The target is a DUF1232 domain-containing protein from Pseudomonadota, possibly a single domain of it. The site is mostly helical, with a nonpolar stretch flanked by charged, largely acidic residues. The binder is a nanobody, numbered sequentially rather than by an antibody scheme. Every structure and binding effect here is computed, not measured.

Target sequence: MTSIYFEDLAERYSSEIDDLRSDSEGKDVLKKRLQEKRQSFEYLMPMLEEAPEMVAPAFHGAFKLNDRKMLDKASRSTPGMPGFPRWKELAKTLVIAPWALPLIDACLNADEADGDAFLVTTVVLEWLLTEDLRRPQAASAVDDEDEDDSEDLSESGEGWMSEQGFDAIDR

Starting nanobody: QLQLVESGGGLVQAGGSLRLSCTASGSTYLMGWFRQGPGKEREFVASIGRRPDGTYYVDSVKGRFTISRDNAKNTLYLQMNSLKSEDTAVYYCAAIVSLSSGGFDHWGKGTRVTVSS

Here is the predicted structure of the unmutated complex.
């Protein structure tokens, strides 16, 4: 029941994360490229509405997602429509890595309405990315895994978000 | 490889105006202007996406500088009005050509702007 908006955007977001992960020689450079994107973050503000998938990866690993019902409802909607929450509402349900707080402020200061919608969109994209990996588990039983091996965007299961957030802050 | 060539720098009196240009050899997603004043680190000035209203400025230039681009000519502009002596710097054009880029990865060689009292 994902909206057309999120279906299309989630595909582009997943592709962007995959592209950021590997250099031309196949080496995993995701952490490095996310750090580079965060260091130049304020320059990306023109792209919040035009290409959210260019900006949203800066928040990869920033959120621990707790309110599945709110996120599911948001994923069926589009910015500006019923069911799409304001950032303040969604943020109350999240654990947010401290290193992401300045980035959140930059988005809201650049344009309150576009920044608000972008932040909600980003959390929903991160949730959909996680749910997509979980939902195919029956089909991926052959590939199990699992060790820390083959998940593109996360290390393993539920610890993935927290671990990413901690690493970015402490390192 | 993308090339960025700035022009339009020069000497101007305080309160005056100057327009910088930057021609890119190909298409870009995001373009911007940076500047480096004497003895200072390079600092961000403004950026623009592919849409005309997708702009962002540092506070010190808001209302005085206008960034724009002509996508058909692959040319970036910076209109600088009400110039102050602290605007004296080498101005650099910068671009992001790939969504996978971690930051600005293409830079021009710069054009010098001097604002005299």
């Amino acid at each position: 029941m994902t909206s057309i908006y999120f279906e299309d955007l989630a595909e582009r977001y997943s592709s962007e994360i995959d592209d950021l992960r590997s250099d031309s020689e196949g080496k995993d450079v995701l952490k490095k490229r996310l750090q580079e994107k965060r260091q130049s973050f304020e320059y990306l503000m023109p792209m919040l509405e035009e290409a959210p998938e260019m900006v949203a990866p800066a928040f990869h690993g920033a959120f621990k997602l707790n309110d599945r019902k709110m996120l599911d409802k948001a994923s069926r909607s589009t910015p500006g429509m019923p069911g799409f929450p304001r950032w303040k509402e969604l943020a109350k349900t999240l654990v947010i890595a401290p290193w992401a707080l300045p980035l959140i402020d930059a988005c809201l200061n650049a344009d309150e309405a576009d920044g608000d919608a972008f932040l909600v969109t980003t959390v929903v994209l991160e949730w959909l990315l996680t749910e997509d990996l979980r939902r195919p588990q029956a089909a991926s039983a052959v590939d199990d895994e699992d060790e820390d091996d083959s998940e593109d965007l996360s290390e393993s299961g539920e610890g993935w978000m927290s671990e990413q957030g901690f690493d970015a802050i402490d390192r | 490889q993308l090339q960025l060539v700035e022009s339009g720098g020069g000497l101007v009196q305080a309160g005056g105006s100057l327009r910088l240009s930057c021609t890119a050899s190909g298409s870009t997603y995001l373009m911007g202007w940076f500047r480096q004043g004497p003895g200072k680190e390079r600092e961000f000035v403004a950026s623009i996406g592919r849409r005309p209203d997708g702009t962002y400025y540092v506070d010190s230039v808001k209302g005085r500088f206008t960034i724009s681009r002509d996508n058909a000519k692959n040319t970036l502009y910076l209109q600088m009005n009400s110039l102050k002596s602290e605007d004296t710097a080498v101005y650099y054009c910068a671009a992001i050509v790939s969504l996978s880029s971690g930051g600005f990865d293409h830079w021009g060689k710069g054009t010098r702007v001097t604002v005299s009292s």

Each step makes two swaps in the parent, the best nanobody so far.

## Positions 49 and 56

What does Gly49Tyr/Tyr56Met do?

It is predicted to be severely damaging, and no reliable pose emerges. In the parent, Gly49 lies beside target Pro46, Met47 and Glu50, where a ring may not fit. Replacing Tyr56 also removes a ring resting on target Glu42, Met45, Pro46 and Ala110.

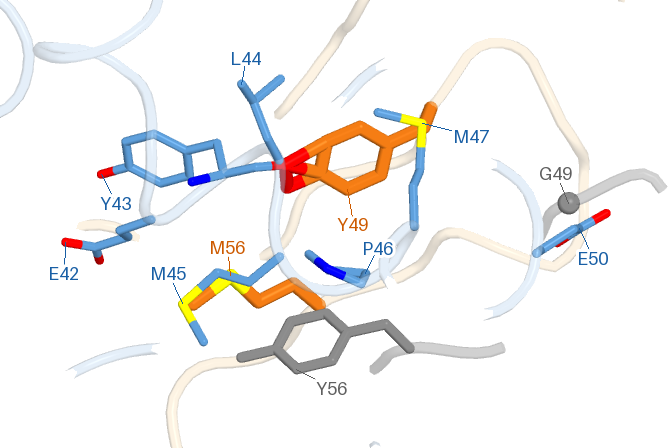
Gly49Tyr/Tyr56Met near target Glu42, Pro46 and Met47, with old side chains gray, new ones orange and target residues blue. Each close-up shows one of several predicted models, with close polar atoms joined by dashes; only those that persist from model to model count as bonds in the text.

## Positions 29 and 54

How does Tyr29Leu/Gly54Ser fare?

It outperforms in silico and becomes the parent. Leu29, like the tyrosine, only grazes the target, while Ser54 settles against target Pro46, which glycine hardly reached. Binder Ser47 gains packing on target Tyr43, and binder Tyr56 a hydrogen bond to target Glu42, suggesting a snugger fit.

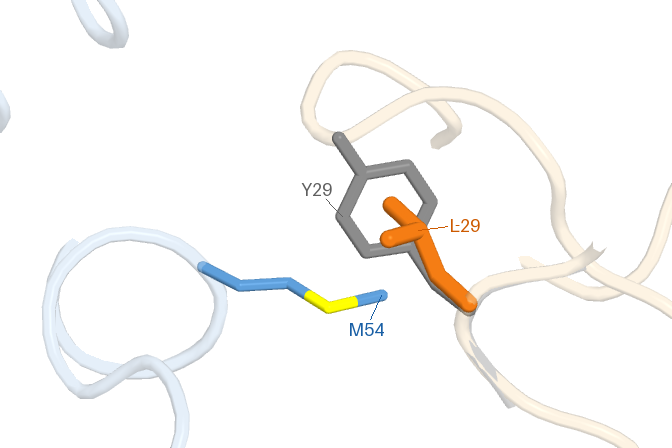
Tyr29Leu near target Met54.

## Positions 101 and 102

What follows from Ser101Gly/Gly102Met?

The modelled interaction gets much weaker. Met102 reaches target Arg33, but both positions lose their backbone hydrogen bonds to target Lys37. Bonds from binder Ser100 and Tyr56 to target Glu16 and Glu42 also disappear, so the disturbance seems to spread.

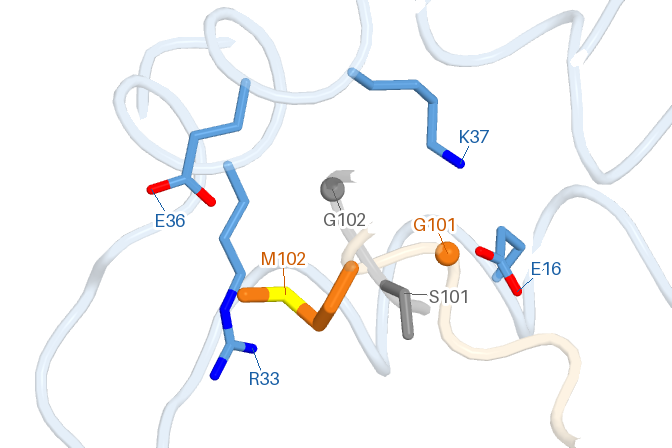
Ser101Gly/Gly102Met beside target Arg33, Glu36 and Lys37.

## Positions 53 and 100

Where does Asp53Asn/Ser100Lys lead?

The predicted effect is strongly negative. Binder position 53 still just brushes target Glu112. Lys100 forms a salt bridge with target Asp19 but loses serine's backbone hydrogen bond to target Glu16, possibly a poor trade.

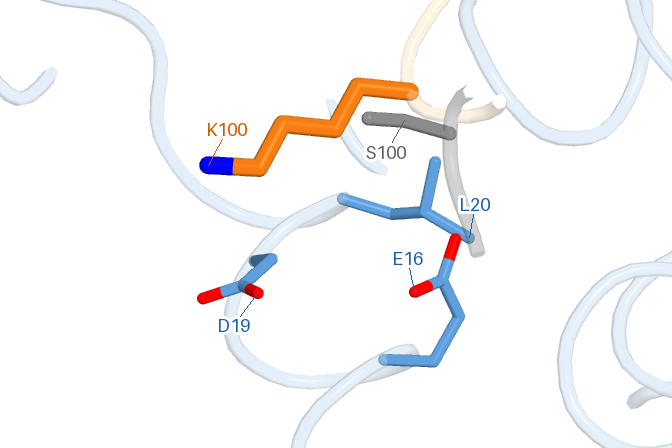
Ser100Lys with target Glu16, Asp19 and Leu20.

## Positions 99 and 100

What about Leu99Gly/Ser100Met?

This variant underperforms in silico. Binder positions 99 and 96 both lose their packing against target Met54, and Met100 keeps contact with target Asp19 but lacks the Glu16 bond. Glycine has no side chain to cover a methionine and may also loosen the loop.

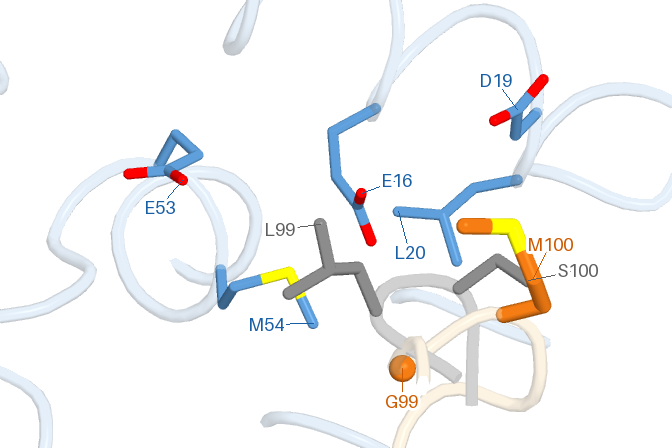
Leu99Gly/Ser100Met near target Glu16, Asp19 and Met54.

## Positions 54 and 99

How does Ser54Gly/Leu99Val compare?

It is predicted to be tolerated, ranking about level with the parent, which stays. Val99 keeps leucine's contact with target Met54 and adds Glu16. That may offset Gly54's looser contact with target Pro46 and binder Phe44's lost packing on target Glu42.

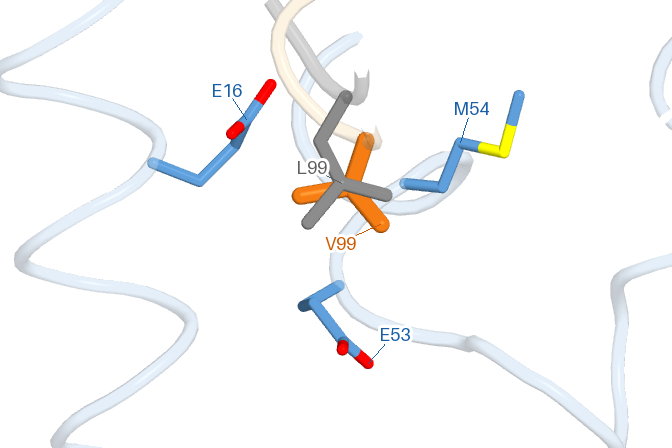
Leu99Val with target Glu16, Glu53 and Met54.

## Positions 56 and 102

What comes of Tyr56Ser/Gly102Asn?

The predicted effect is negative. Ser56 bonds to the backbone of target Glu42 and still meets Pro46, but lacks the ring's packing on Glu42 and Met45. Asn102 trades the backbone bond with target Lys37 for contact with Arg33 and a hydrogen bond to Glu36. The new bonds apparently do not cover the losses.

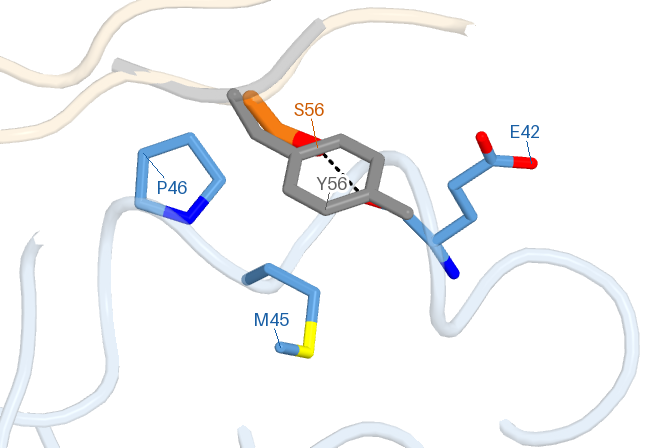
Tyr56Ser beside target Glu42, Met45 and Pro46.

## Positions 53 and 54

What happens with Asp53Tyr/Ser54Phe?

It underperforms badly in silico, with no dependable pose. The parent's Asp53 only skims target Glu112, but its Ser54 sits directly against target Pro46, where a ring could crowd the interface.

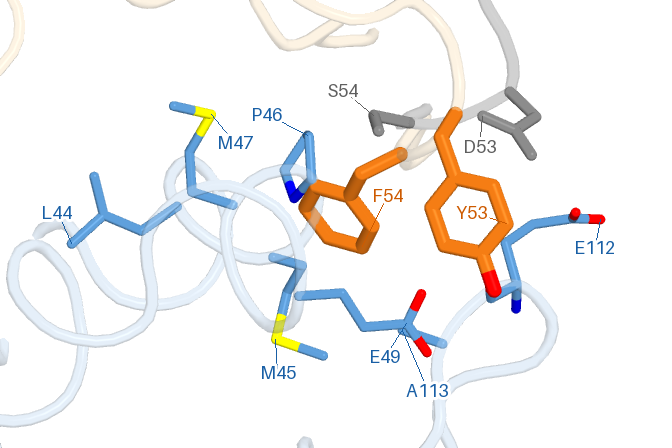
Asp53Tyr/Ser54Phe overlaid on the parent's pose, near target Pro46, Glu49 and Glu112.

## Positions 54 and 56

How does Ser54Ile/Tyr56Phe turn out?

The pair is predicted to be highly damaging. Both residues still touch target Pro46, but Phe56, lacking the hydroxyl, loses the hydrogen bond to target Glu42, along with packing on Met45. Binder Phe44 also loses its Glu42 contact. Either the missing hydroxyl or isoleucine's bulk could be responsible.

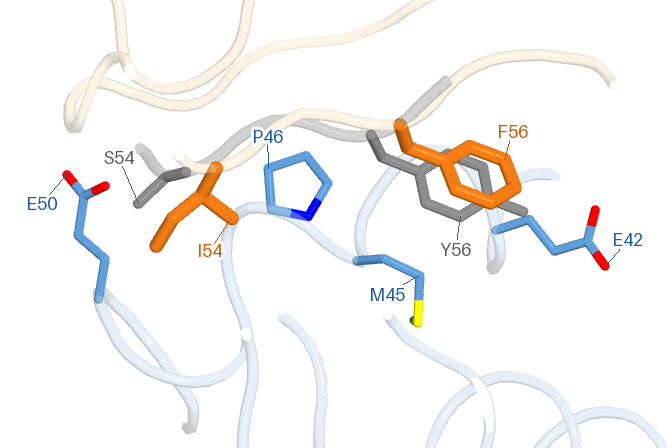
Ser54Ile/Tyr56Phe with target Glu42, Met45 and Pro46.

## Positions 100 and 101

What does Ser100Asn/Ser101Ile bring?

The modelled interaction gets weaker. Ile101 finds packing on target Leu20 and Arg33, but the serines' backbone hydrogen bonds to target Glu16 and Lys37 are gone. Backbone placement may matter more here than added nonpolar surface.

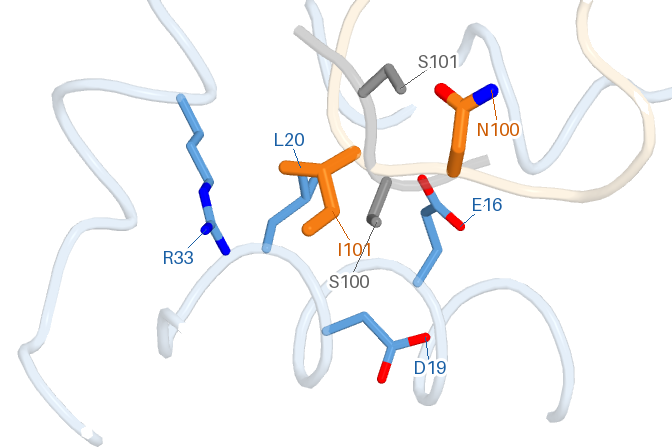
Ser100Asn/Ser101Ile near target Glu16, Leu20 and Arg33.

## Positions 54 and 100

What is the effect of Ser54Tyr/Ser100Tyr?

The predicted effect is sharply negative, and the nanobody cannot be placed with confidence. In the parent, these serines lie against target Pro46 and against Glu16 and Asp19, respectively. One or both sites probably lack room for tyrosine.

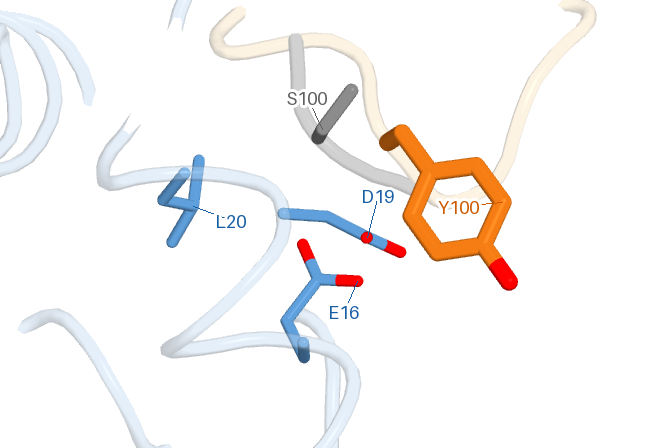
Ser100Tyr beside target Glu16, Asp19 and Leu20.

## Positions 53 and 103

Where does Asp53Thr/Gly103Ala rank?

It is predicted to be advantageous and becomes the parent. Thr53 only brushes target Glu112, as aspartate did, and Ala103 gains a faint touch on target Ser40. Binder Arg50 and Arg51 lose their salt bridges to target Glu50 and Glu49, and binder Ser47 its packing on target Tyr43. These contacts do not explain the gain.

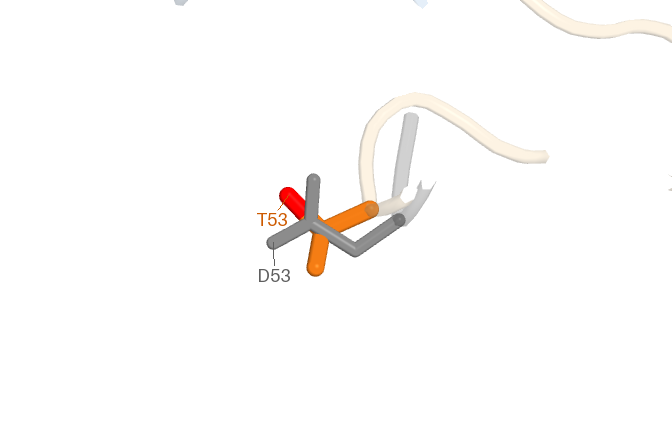
Asp53Thr, with no target residue close enough to draw.

## Positions 102 and 103

What about Gly102Val/Ala103Gly?

The modelled interaction gets stronger, and both swaps are carried forward. Gly102 only grazed the target in the outgoing parent, whereas Val102 nestles against target Arg33, Glu36 and Lys37, its backbone bonding to Ser40. Valine plausibly suits the hydrocarbon stems of those charged side chains. Binder position 103, glycine again, stays marginal.

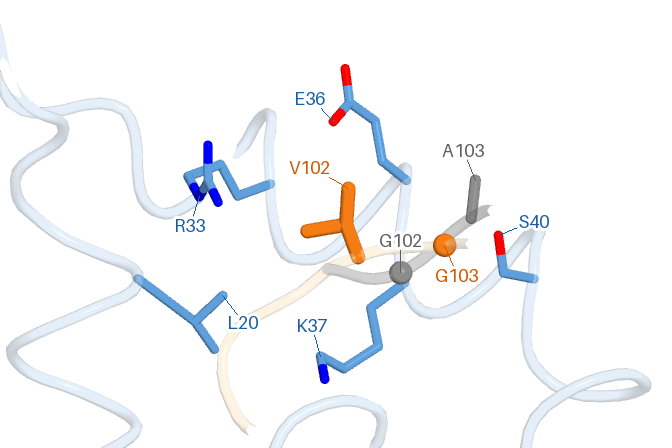
Gly102Val/Ala103Gly with target Arg33, Glu36, Lys37 and Ser40.

## Positions 50 and 53

How does Arg50Asn/Thr53Tyr fare?

In silico, it underperforms. Asn50 keeps the backbone hydrogen bond to target Glu50, and Tyr53 loses only a faint touch on target Glu112. The contacts explain little, though removing a positive charge near acidic residues may contribute.

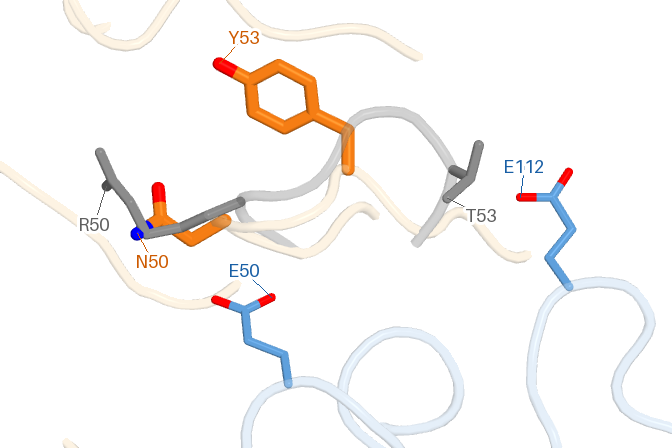
Arg50Asn/Thr53Tyr near target Glu50 and Glu112.

## Positions 30 and 50

What does Leu30Tyr/Arg50Tyr do?

This step is predicted to be very damaging and yields no trustworthy pose. The parent's Leu30 fits against target Leu44, Pro46 and Met47, a nonpolar patch that may be too tight for tyrosine. The second swap removes a positive charge beside target Glu50.

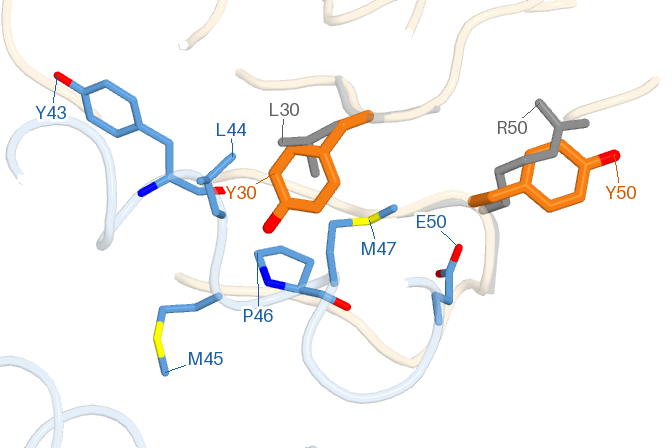
Leu30Tyr/Arg50Tyr overlaid on the parent's pose, near target Leu44, Pro46, Met47 and Glu50.

## Positions 53 and 102

What follows from Thr53Ser/Val102Gly?

It underperforms by a wide margin in silico. Ser53 stays peripheral, like threonine. Gly102 bonds backbone to backbone with target Lys37, but valine's packing and its bond to target Ser40 vanish. This points to valine's importance, although no step changes it alone.

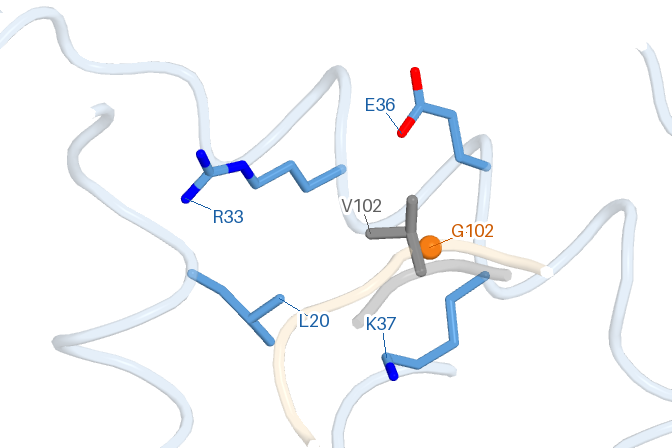
Val102Gly beside target Arg33, Glu36 and Lys37.

## Positions 99 and 102

How does Leu99Arg/Val102Arg compare?

The modelled interaction gets far weaker, despite new salt bridges to target Glu53 and Glu36. Arg99 gives up leucine's packing on target Glu16 and Met54, while Arg102 loses valine's contact with target Lys37 and brings its charge close to target Arg33. Lost packing and repulsion probably outweigh the ion pairs.

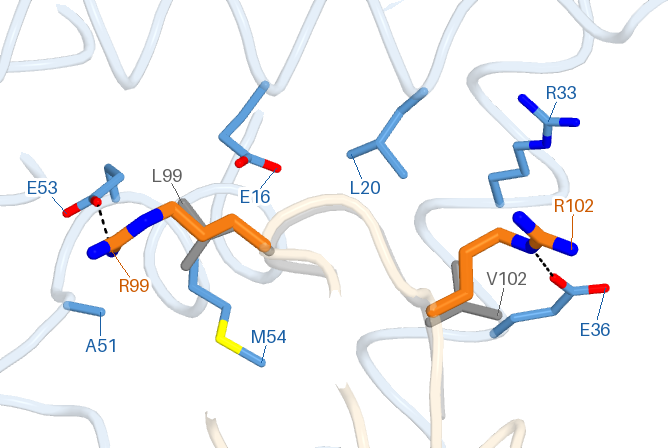
Leu99Arg/Val102Arg with target Arg33, Glu36, Glu53 and Met54.

## What the target wants

The best design carries Tyr29Leu/Asp53Thr/Gly54Ser/Gly102Val. It far outperforms the start in silico, with a confidently predicted interface.

Final nanobody: QLQLVESGGGLVQAGGSLRLSCTASGSTLLMGWFRQGPGKEREFVASIGRRPTSTYYVDSVKGRFTISRDNAKNTLYLQMNSLKSEDTAVYYCAAIVSLSSVGFDHWGKGTRVTVSS

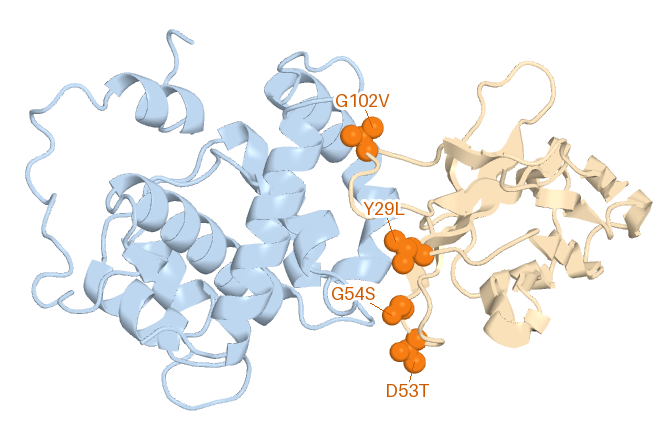
The final complex, with the target pale blue, the binder pale orange and side chains that differ from the start as orange spheres.

The predictions favor covering the target's nonpolar stretch, with binder Phe34, Phe44 and Phe104 around target Tyr43, and binder Leu30 on target Leu44, Pro46 and Met47. Nearby, they favor small binder residues at 49 and 54, and Tyr56, which both packs and hydrogen-bonds to target Glu42. Binder Arg50 and Arg51 hold target Glu50 through backbone hydrogen bonds.

In the binder's third loop, they favor leucine or valine at 99 against target Met54, serines at 100 and 101 with backbone bonds to target Glu16 and Lys37, and a compact valine at 102.

They disfavor bulk around target Pro46, stripping the cover from target Met54, and gaining salt bridges at the expense of packing or backbone bonds. Because the swaps come in pairs, each single-position preference remains an inference.